A tryptophan on a strand of a Salmonella enterica phage tail protein marks this site, with hydrophobic side chains, a helix and a proline-rich loop nearby. The binder was a nanobody, numbered here sequentially along its chain.

Target: FEPRRPAWLTYPLAKYNVTVRMRTGVHQTLVAFLSRLGGVNSFLWTPPYTWTHIRVICRIWSIKVGSLWVTVTTTFEQVV

Starting nanobody: QVQLVESGGGLVQPGGSLRLSCAASGFTYSPVILYWVRQAPGKGPEWLSHMLTYGDYKKYTDSVKGRFTISRDNAKNTLYLQMNSLKPDDTAVYYCVAAPLFGLQLDYWGQGTQVTVSS

This is the structural model for those sequences.
């Protein structure tokens, strides 16, 4: 068993490995969004299986191009 | 959960205009890609236009660029497709689709609205 964490315990700012899959061509809109933020401007995001949003930045990303689908892999870093 | 309901389809003469609406619910603070997709009889789906709910990022396929405009009203959570200069080739069932970014990889589809362009 792992003990339950106390509700008052705060976590340090987190990093999230994120992968998203989309139709080829649509990824250009995502890349334009991330590029305009420049790795320094933050945006709000609600991680999967959570109810609350956090503020993150996205410094770098990689793209794997398939015939119909593009996979974008990145890391979101939580900021204050 | 995200739910999408299309409306505004109908019969229109060539050269006419229609505005499609897609009432959406269940959006969160995460970026979402919203799409308009159509399917004509005997054809596969055609992705016409999309936009991101975060910022002003919009794209169009060449067949509708200049004639169709995607937009949304954040206060009403409603996606629009303004269709001008309609042609018989635009006859199809039009769907709105939502793909939340960086979350569960589930595309949400509406039930579709019929657009018919004929004399």
């Amino acid at each position: 068993f792992e003990p339950r964490r106390p509700a008052w315990l705060t976590y340090p700012l987190a990093k999230y490995n994120v992968t998203v899959r989309m139709r080829t061509g649509v990824h250009q809109t995502l890349v334009a969004f991330l590029s305009r933020l420049g790795g320094v401007n933050s945006f709000l995001w609600t991680p999967p299986y959570t109810w609350t949003h956090i503020r993150v930045i996205c410094r770098i990303w990689s793209i794997k191009v398939g015939s119909l689908w593009v996979t974008v892999t990145t890391t979101f870093e939580q900021v204050v | 959960q995200v739910q999408l309901v299309e409306s505004g389809g109908g019969l229109v003469q060539p050269g006419g205009s229609l505005r499609l609406s897609c009432a959406a619910s269940g959006f969160t603070y995460s970026p979402v890609i919203l799409y308009w997709v159509r399917q004509a009889p005997g054809k596969g789906p055609e992705w016409l236009s999309h936009m991101l709910t975060y910022g002003d990022y919009k794209k169009y396929t060449d067949s509708v660029k200049g004639r169709f405009t995607i937009s949304r009203d954040n206060a009403k959570n409603t996606l629009y497709l303004q269709m001008n200069s309609l042609k018989p080739d635009d006859t199809a069932v039009y769907y709105c689709v939502a793909a939340p970014l960086f979350g569960l990889q589930l595309d949400y589809w509406g039930q579709g609205t019929q657009v018919t362009v004929s004399s």

All structures and binding changes came from computed models of the interface, not from measurements. Initially, the binder's Phe102 in CDR3 lay against the target's Trp45, Val18, Val20, Leu30 and Phe76. CDR1 met the target around Leu44 and Thr46, while CDR2 covered the helix bearing Thr29 and Phe33. Each mutant was compared with the template, the best design up to that point.

## Mutant 1: Y54W, F102M

With Y54W and F102M, the binder was predicted to bind less avidly. Tyr54 had touched the target's Phe33 and Phe43, and Phe102 had occupied the hydrophobic pocket beside Trp45. The mutant could not be placed reliably, leaving either mutation a possible cause.

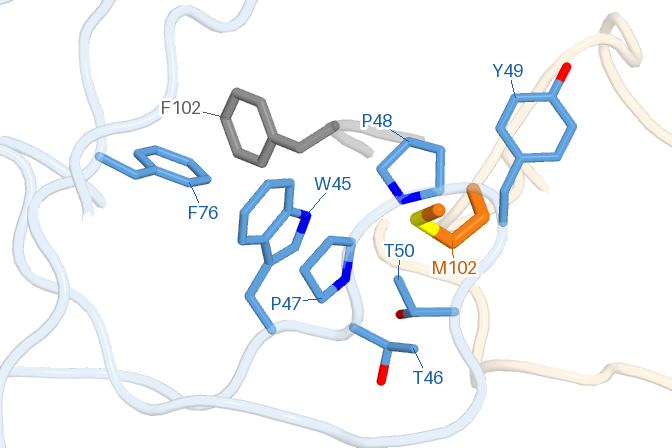
F102M near target Trp45 and Phe76, overlaid on the earlier pose, with the old side chain gray, the new orange and target residues blue. Throughout, dashed lines are the polar contacts of just the one model drawn; the text counts only contacts that most of the models share.

## Mutant 2: S30G

When S30G was applied, predicted binding strengthened greatly. In CDR1, Ser30 had hydrogen-bonded to the target's Thr46 backbone; Gly30 instead paired backbone to backbone with Leu44. Binder Tyr29 gained Trp45, and Leu101 gained Val20 and Met22. Glycine's flexibility probably let the loop settle closer. This became the template.

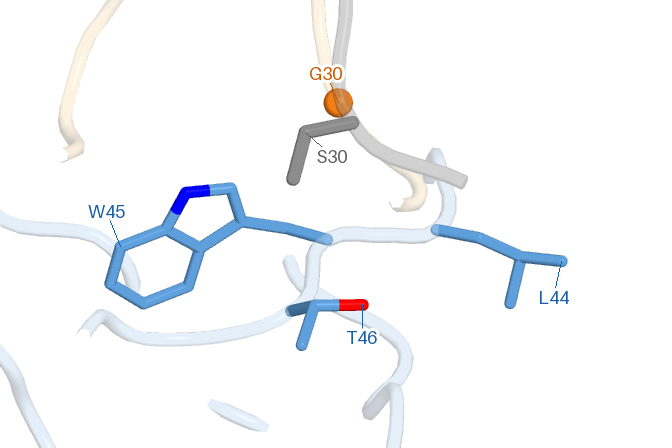
S30G beside target Leu44, Trp45 and Thr46.

## Mutant 3: G30N

G30N was likely far looser than the template in the model. Gly30 had bonded to the target's Leu44, but asparagine yielded no dependable pose, perhaps because it restricted the loop's shape.

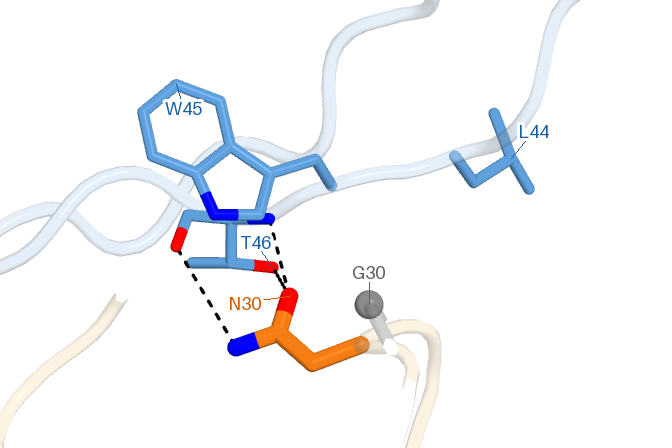
G30N beside target Leu44, Trp45 and Thr46.

## Mutant 4: Y29S, Y54N

Once Y29S and Y54N were made, the modelled interaction was severely undermined. Tyr29 had covered the target's Leu44, Trp45 and His53, while Tyr54 had met two phenylalanines and Leu44's backbone. Both rings vanished together and the pose became uncertain, so neither loss could be singled out.

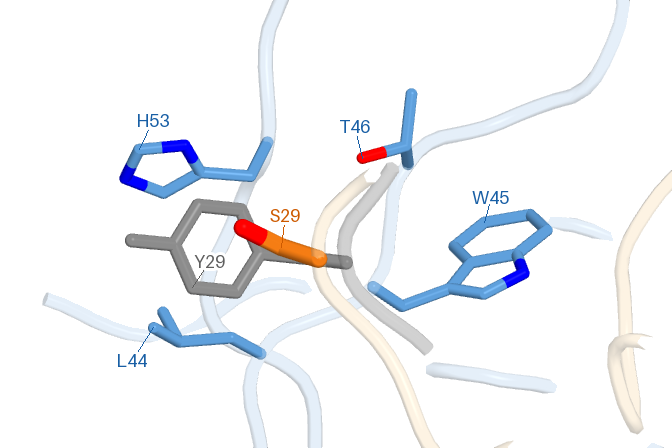
Y29S near target Leu44, Trp45 and His53.

## Mutant 5: T28Y, Y29V, Y35W

Following T28Y, Y29V and Y35W, the binder was expected to bind less tightly. Tyr28 still touched the target's Thr46 and Trp35 still touched Val26, but Val29 fell short of Trp45. Binder Ile33 and His50 left Val26, and Gly30 lost its bond, suggesting that CDR1 had shifted.

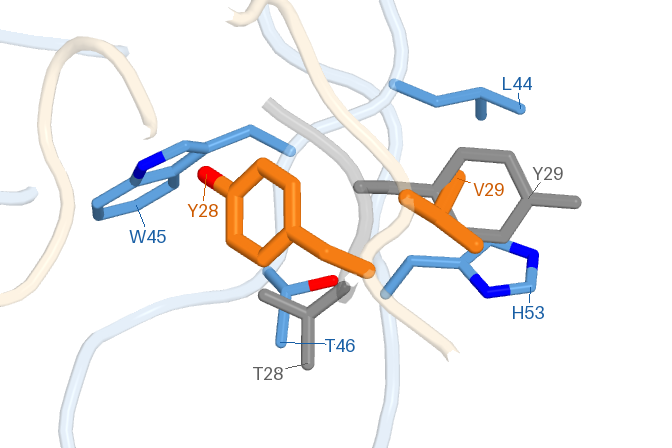
Y29V and T28Y near target Leu44, Thr46 and His53.

## Mutant 6: G30W

With G30W, computed avidity for the target fell. Trp30 leaned on the target's Leu44 and bonded to Thr46 instead, while binder Tyr29 lost Leu44 and Trp45. The large ring apparently found room by displacing its neighbours.

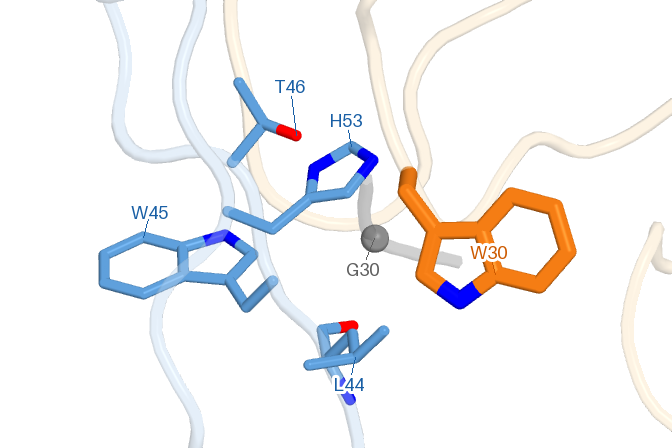
G30W near target Leu44, Trp45 and Thr46.

## Mutant 7: G103R

When G103R was introduced, modelled binding strengthened. Gly103 in CDR3 had only grazed the target's Pro48. Arg103 hydrogen-bonded to the backbones of Thr46 and Pro47, and binder Phe102 gained Thr74. Arginine's reach and multiple donors plausibly suited the loop's carbonyls. The mutation was carried forward.

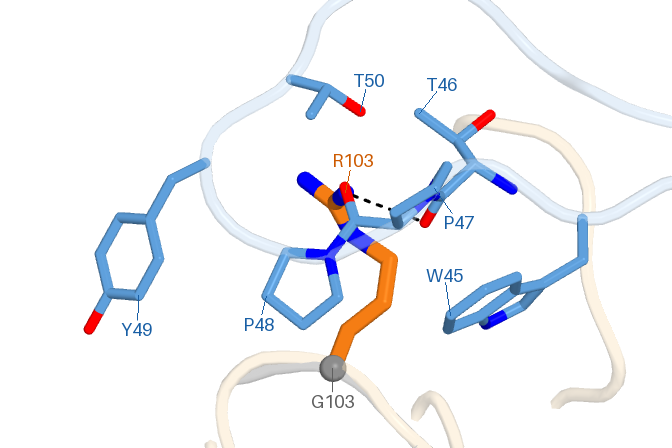
G103R beside target Thr46, Pro47 and Pro48.

## Mutant 8: I33L

I33L was predicted to be on par with the template. Leu33 kept the target's Val26 and added Met22, and binder Asp56 formed a salt bridge with Arg36, but Tyr35 lost Val26. These added contacts brought no net benefit, and the template stayed.

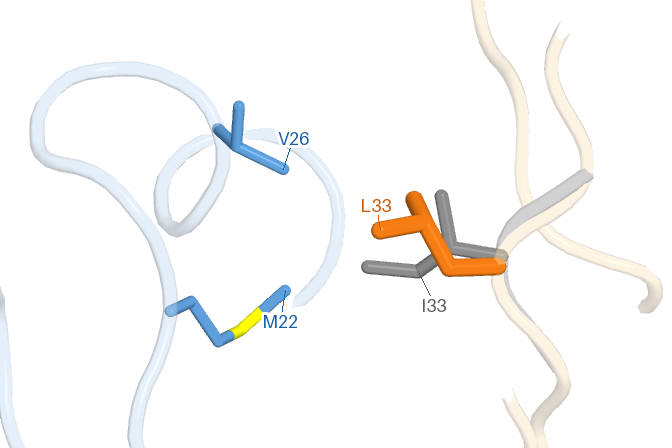
I33L beside target Met22 and Val26.

## Mutant 9: I33L, A99Q, Q105E

Once I33L, A99Q and Q105E were combined, the computed interaction was strengthened. Leu33 again reached the target's Met22. In CDR3, Gln99 took over the bond to Arg21's backbone from Gln105, whose replacement made no lasting contact. Since I33L alone had been neutral, the gain probably needed one or both CDR3 mutations. All three entered the template.

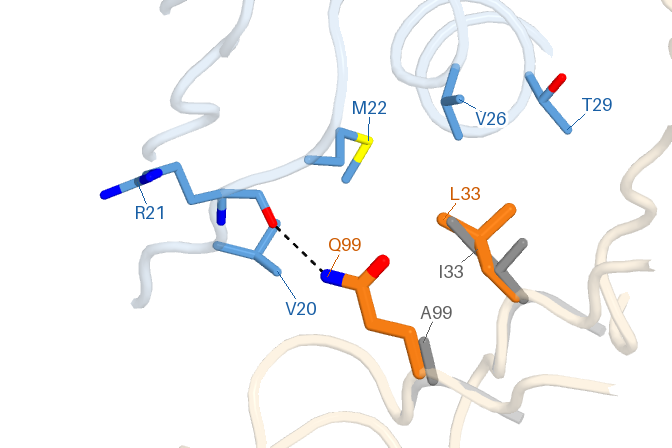
I33L and A99Q near target Arg21, Met22 and Val26.

## Mutant 10: L52M

Following L52M, the binder was expected to bind much less tightly. Leu52 had touched the target's Phe33; Met52 added Thr29 and Leu30. However, binder Tyr57 lost Phe33, Tyr54 lost its Leu44 bond, and framework Trp47 left Arg23. Pressing further into the helix may have unseated these residues.

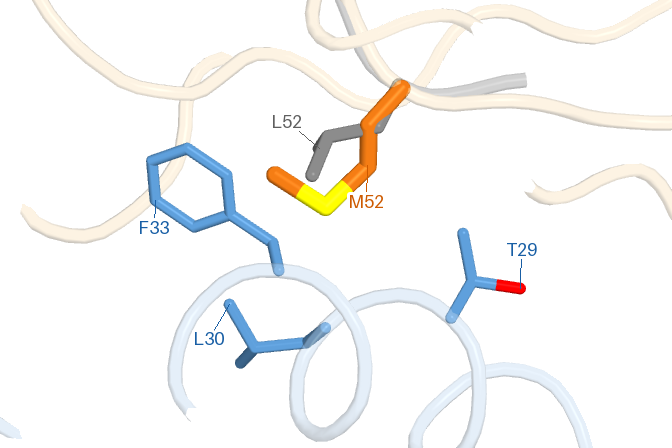
L52M against target Thr29, Leu30 and Phe33.

## Mutant 11: Y29F, L52I, Y54F

With Y29F, L52I and Y54F, the model suggested less avid binding. Phe29 preserved tyrosine's contacts, and Ile52 spread onto the target's Thr29 and Leu30 as methionine had. Phe54, lacking a hydroxyl, lost the Leu44 bond and also left Phe43. Either CDR2 mutation could have contributed.

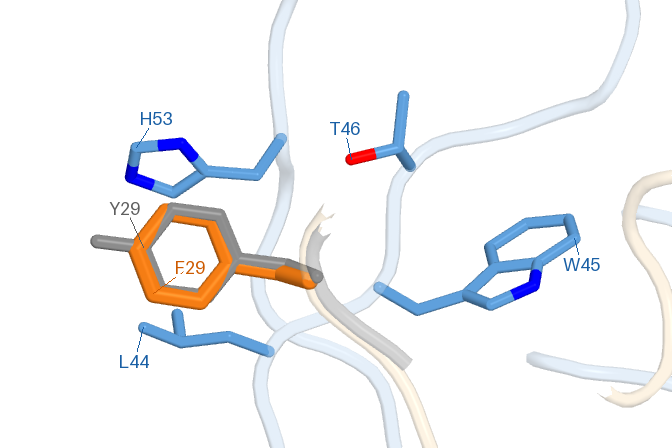
Y29F near target Leu44, Trp45 and His53.

## Mutant 12: G30A, L101Y

When G30A and L101Y were applied, predicted binding weakened sharply. Gly30 had paired with the target's Leu44, and Leu101 had rested on Leu30. No credible pose emerged. The result fitted a preference for glycine, although the bulkier Tyr101 could also have been responsible.

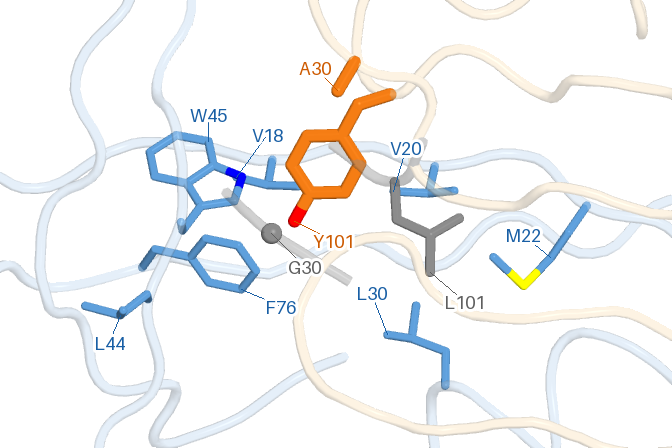
L101Y and G30A near target Val20, Leu30 and Leu44.

## Mutant 13: P31Y

P31Y was likely far looser than the template, by the model's estimate. Pro31 had nestled against the target's Phe43, whereas Tyr31 held no stable contact. Binder residues 29 and 30 also lost their backbone pairing with Thr46 and Leu44, suggesting that proline's rigid ring had shaped CDR1.

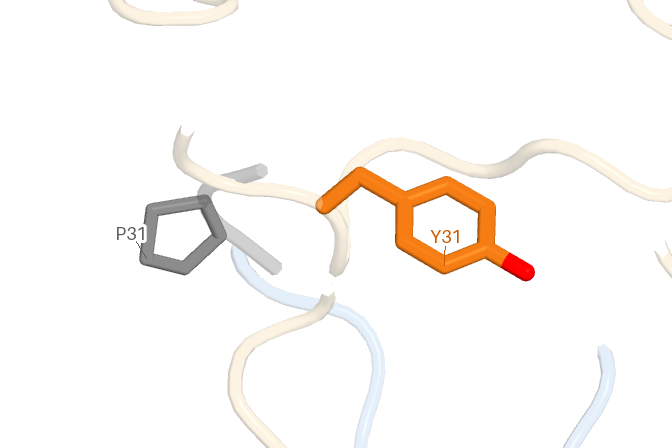
P31Y, with the old binder overlaid on the new pose and no target residue near enough to draw.

## Mutant 14: Y29E, L104G

Once Y29E and L104G were made, the predicted interaction was strengthened. Glu29 retained the target's Leu44, His53 and Thr46 but not Trp45, and Gly104 gave up Pro48 and Tyr49. Binder Leu101 gained a backbone bond to Trp45, while Gly30 lost its bond to Leu44. With so many losses, the contacts did not readily explain the gain. Both mutations joined the template.

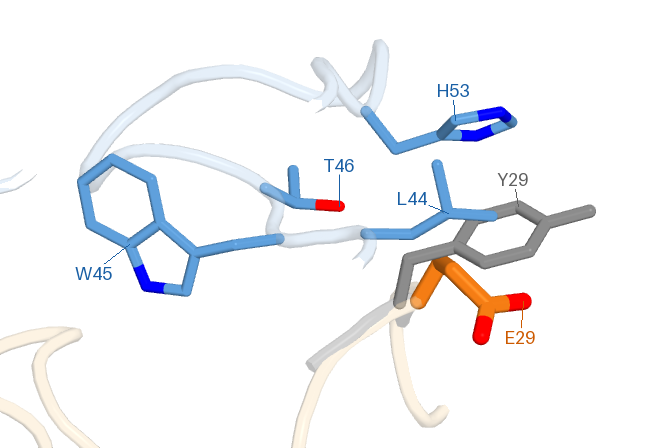
Y29E near target Leu44, Thr46 and His53.

## Mutant 15: R103N

Following R103N, the binder was expected to bind far less tightly. Asn103 bonded to the backbones of the target's Asn17 and Thr19 rather than Thr46 and Pro47, and binder Phe102 lost Val18, Thr19 and Val20. The new bonds seemingly came with a rearranged CDR3 that filled the pocket less well.

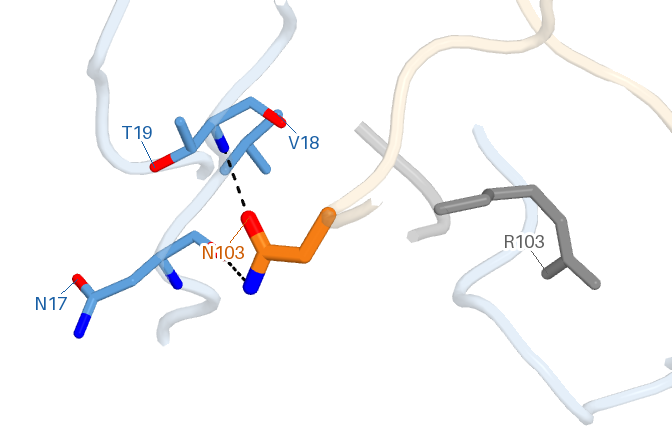
R103N near target Asn17, Val18 and Thr19, with the old binder overlaid on the new pose.

## Mutant 16: Y57R, F102L

With Y57R and F102L, modelled binding was much less avid. Tyr57 had lain along the target's helix and Phe102 in its pocket, but the mutant's placement was unreliable. Leucine may have underfilled the pocket, or arginine may have been repelled by the target's Arg36.

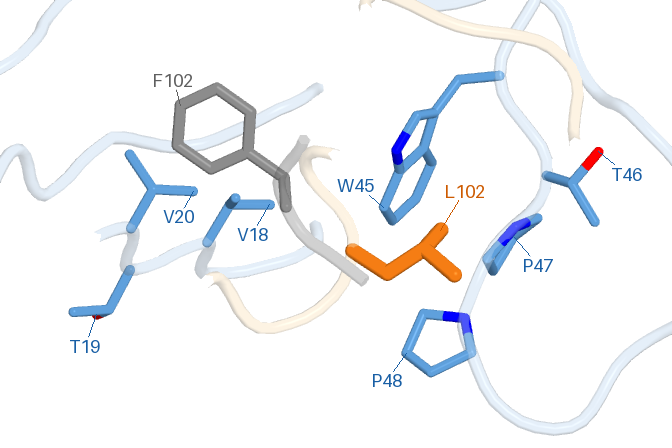
F102L near target Val18, Val20 and Trp45.

## Mutant 17: Y57T

When Y57T was applied, predicted binding persisted about unchanged. Thr57 kept the target's Thr29 but lost Ala32 and Phe33. Binder Lys59 lost its bond to Gln28, while Leu101 regained Leu30. The ring appeared dispensable, though the template kept it.

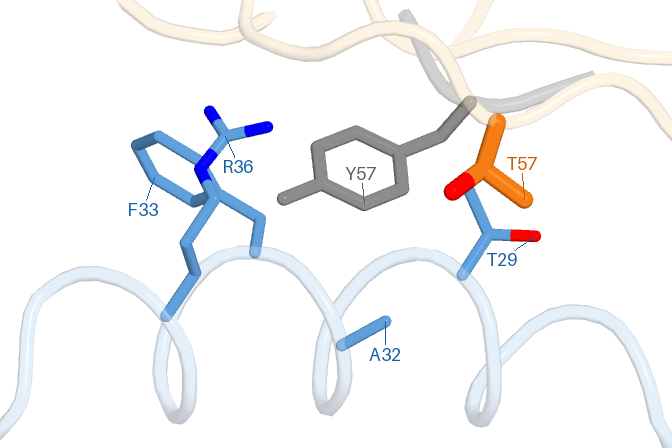
Y57T near target Thr29, Ala32 and Phe33.

## Mutant 18: Y35F, Y57E, F102W

The combination of Y35F, Y57E and F102W was computed to be looser than the template. Phe35 kept the target's Val26, Glu57 lost Phe33, and Trp102 added Leu34 to the pocket contacts. Binder Leu101 lost its Trp45 bond, possibly displaced by the larger ring, but no mutation was isolated.

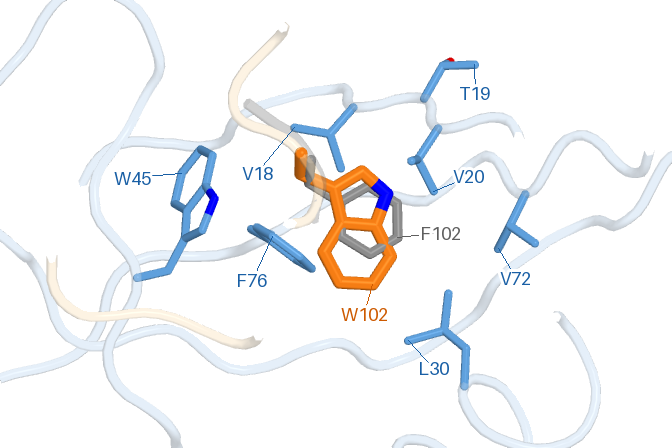
F102W among target Val18, Leu30, Trp45 and Phe76.

## Mutant 19: Y57F

Once Y57F was made, the modelled interaction was preserved as in the template. Phe57 kept the target's Ala32 and Phe33 and exchanged Thr29 for Arg36. The hydroxyl seemed to matter little, and the template stayed.

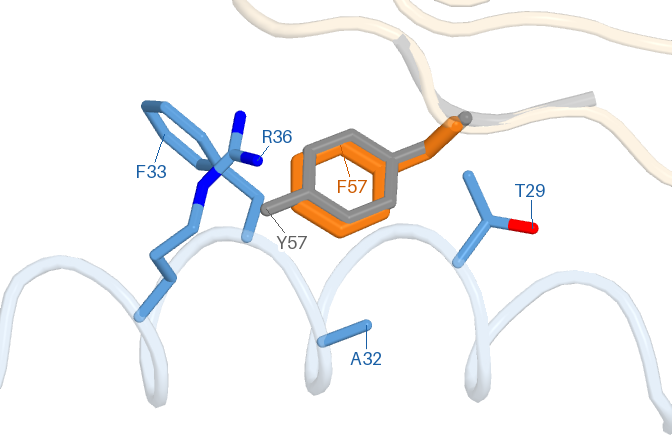
Y57F near target Thr29, Phe33 and Arg36.

## What the predictions favored

The best design was mutant 14, carrying Y29E, S30G, I33L, A99Q, G103R, L104G and Q105E. It had a confidently modelled interface and far stronger predicted binding than the starting nanobody.

Final nanobody: QVQLVESGGGLVQPGGSLRLSCAASGFTEGPVLLYWVRQAPGKGPEWLSHMLTYGDYKKYTDSVKGRFTISRDNAKNTLYLQMNSLKPDDTAVYYCVAQPLFRGELDYWGQGTQVTVSS

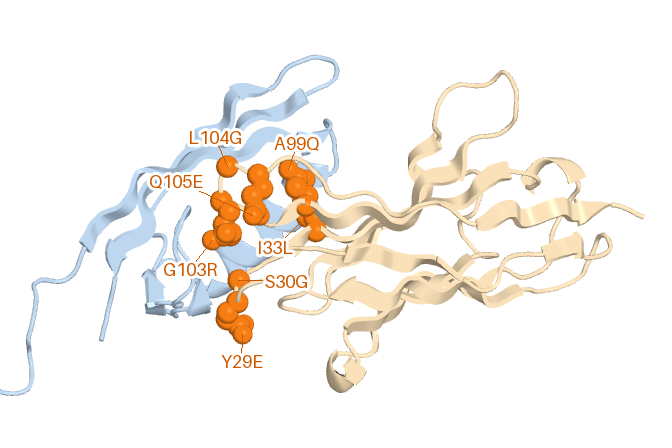
The final complex, with the target pale blue, the binder pale orange and mutated side chains as orange spheres.

The predictions favored phenylalanine at binder position 102, in the hydrophobic pocket beside the target's Trp45, although its replacements were only tested alongside other mutations. Around it, they favored hydrogen bonds to the target's backbone: Arg103 to Thr46 and Pro47, Gln99 to Arg21, and Tyr54 to Leu44. CDR1 did best with flexible Gly30 followed by rigid Pro31, and position 29 could keep its backbone pairing with Thr46 without an aromatic ring.

Along the target's helix, the models preferred leucine at binder position 52, accepted leucine or isoleucine at 33, and tolerated tyrosine, phenylalanine or threonine at 57. They argued against adding a side chain at 30, putting tyrosine at 31 or shortening Arg103 to asparagine, and against chasing extra contacts that dislodge neighbouring residues.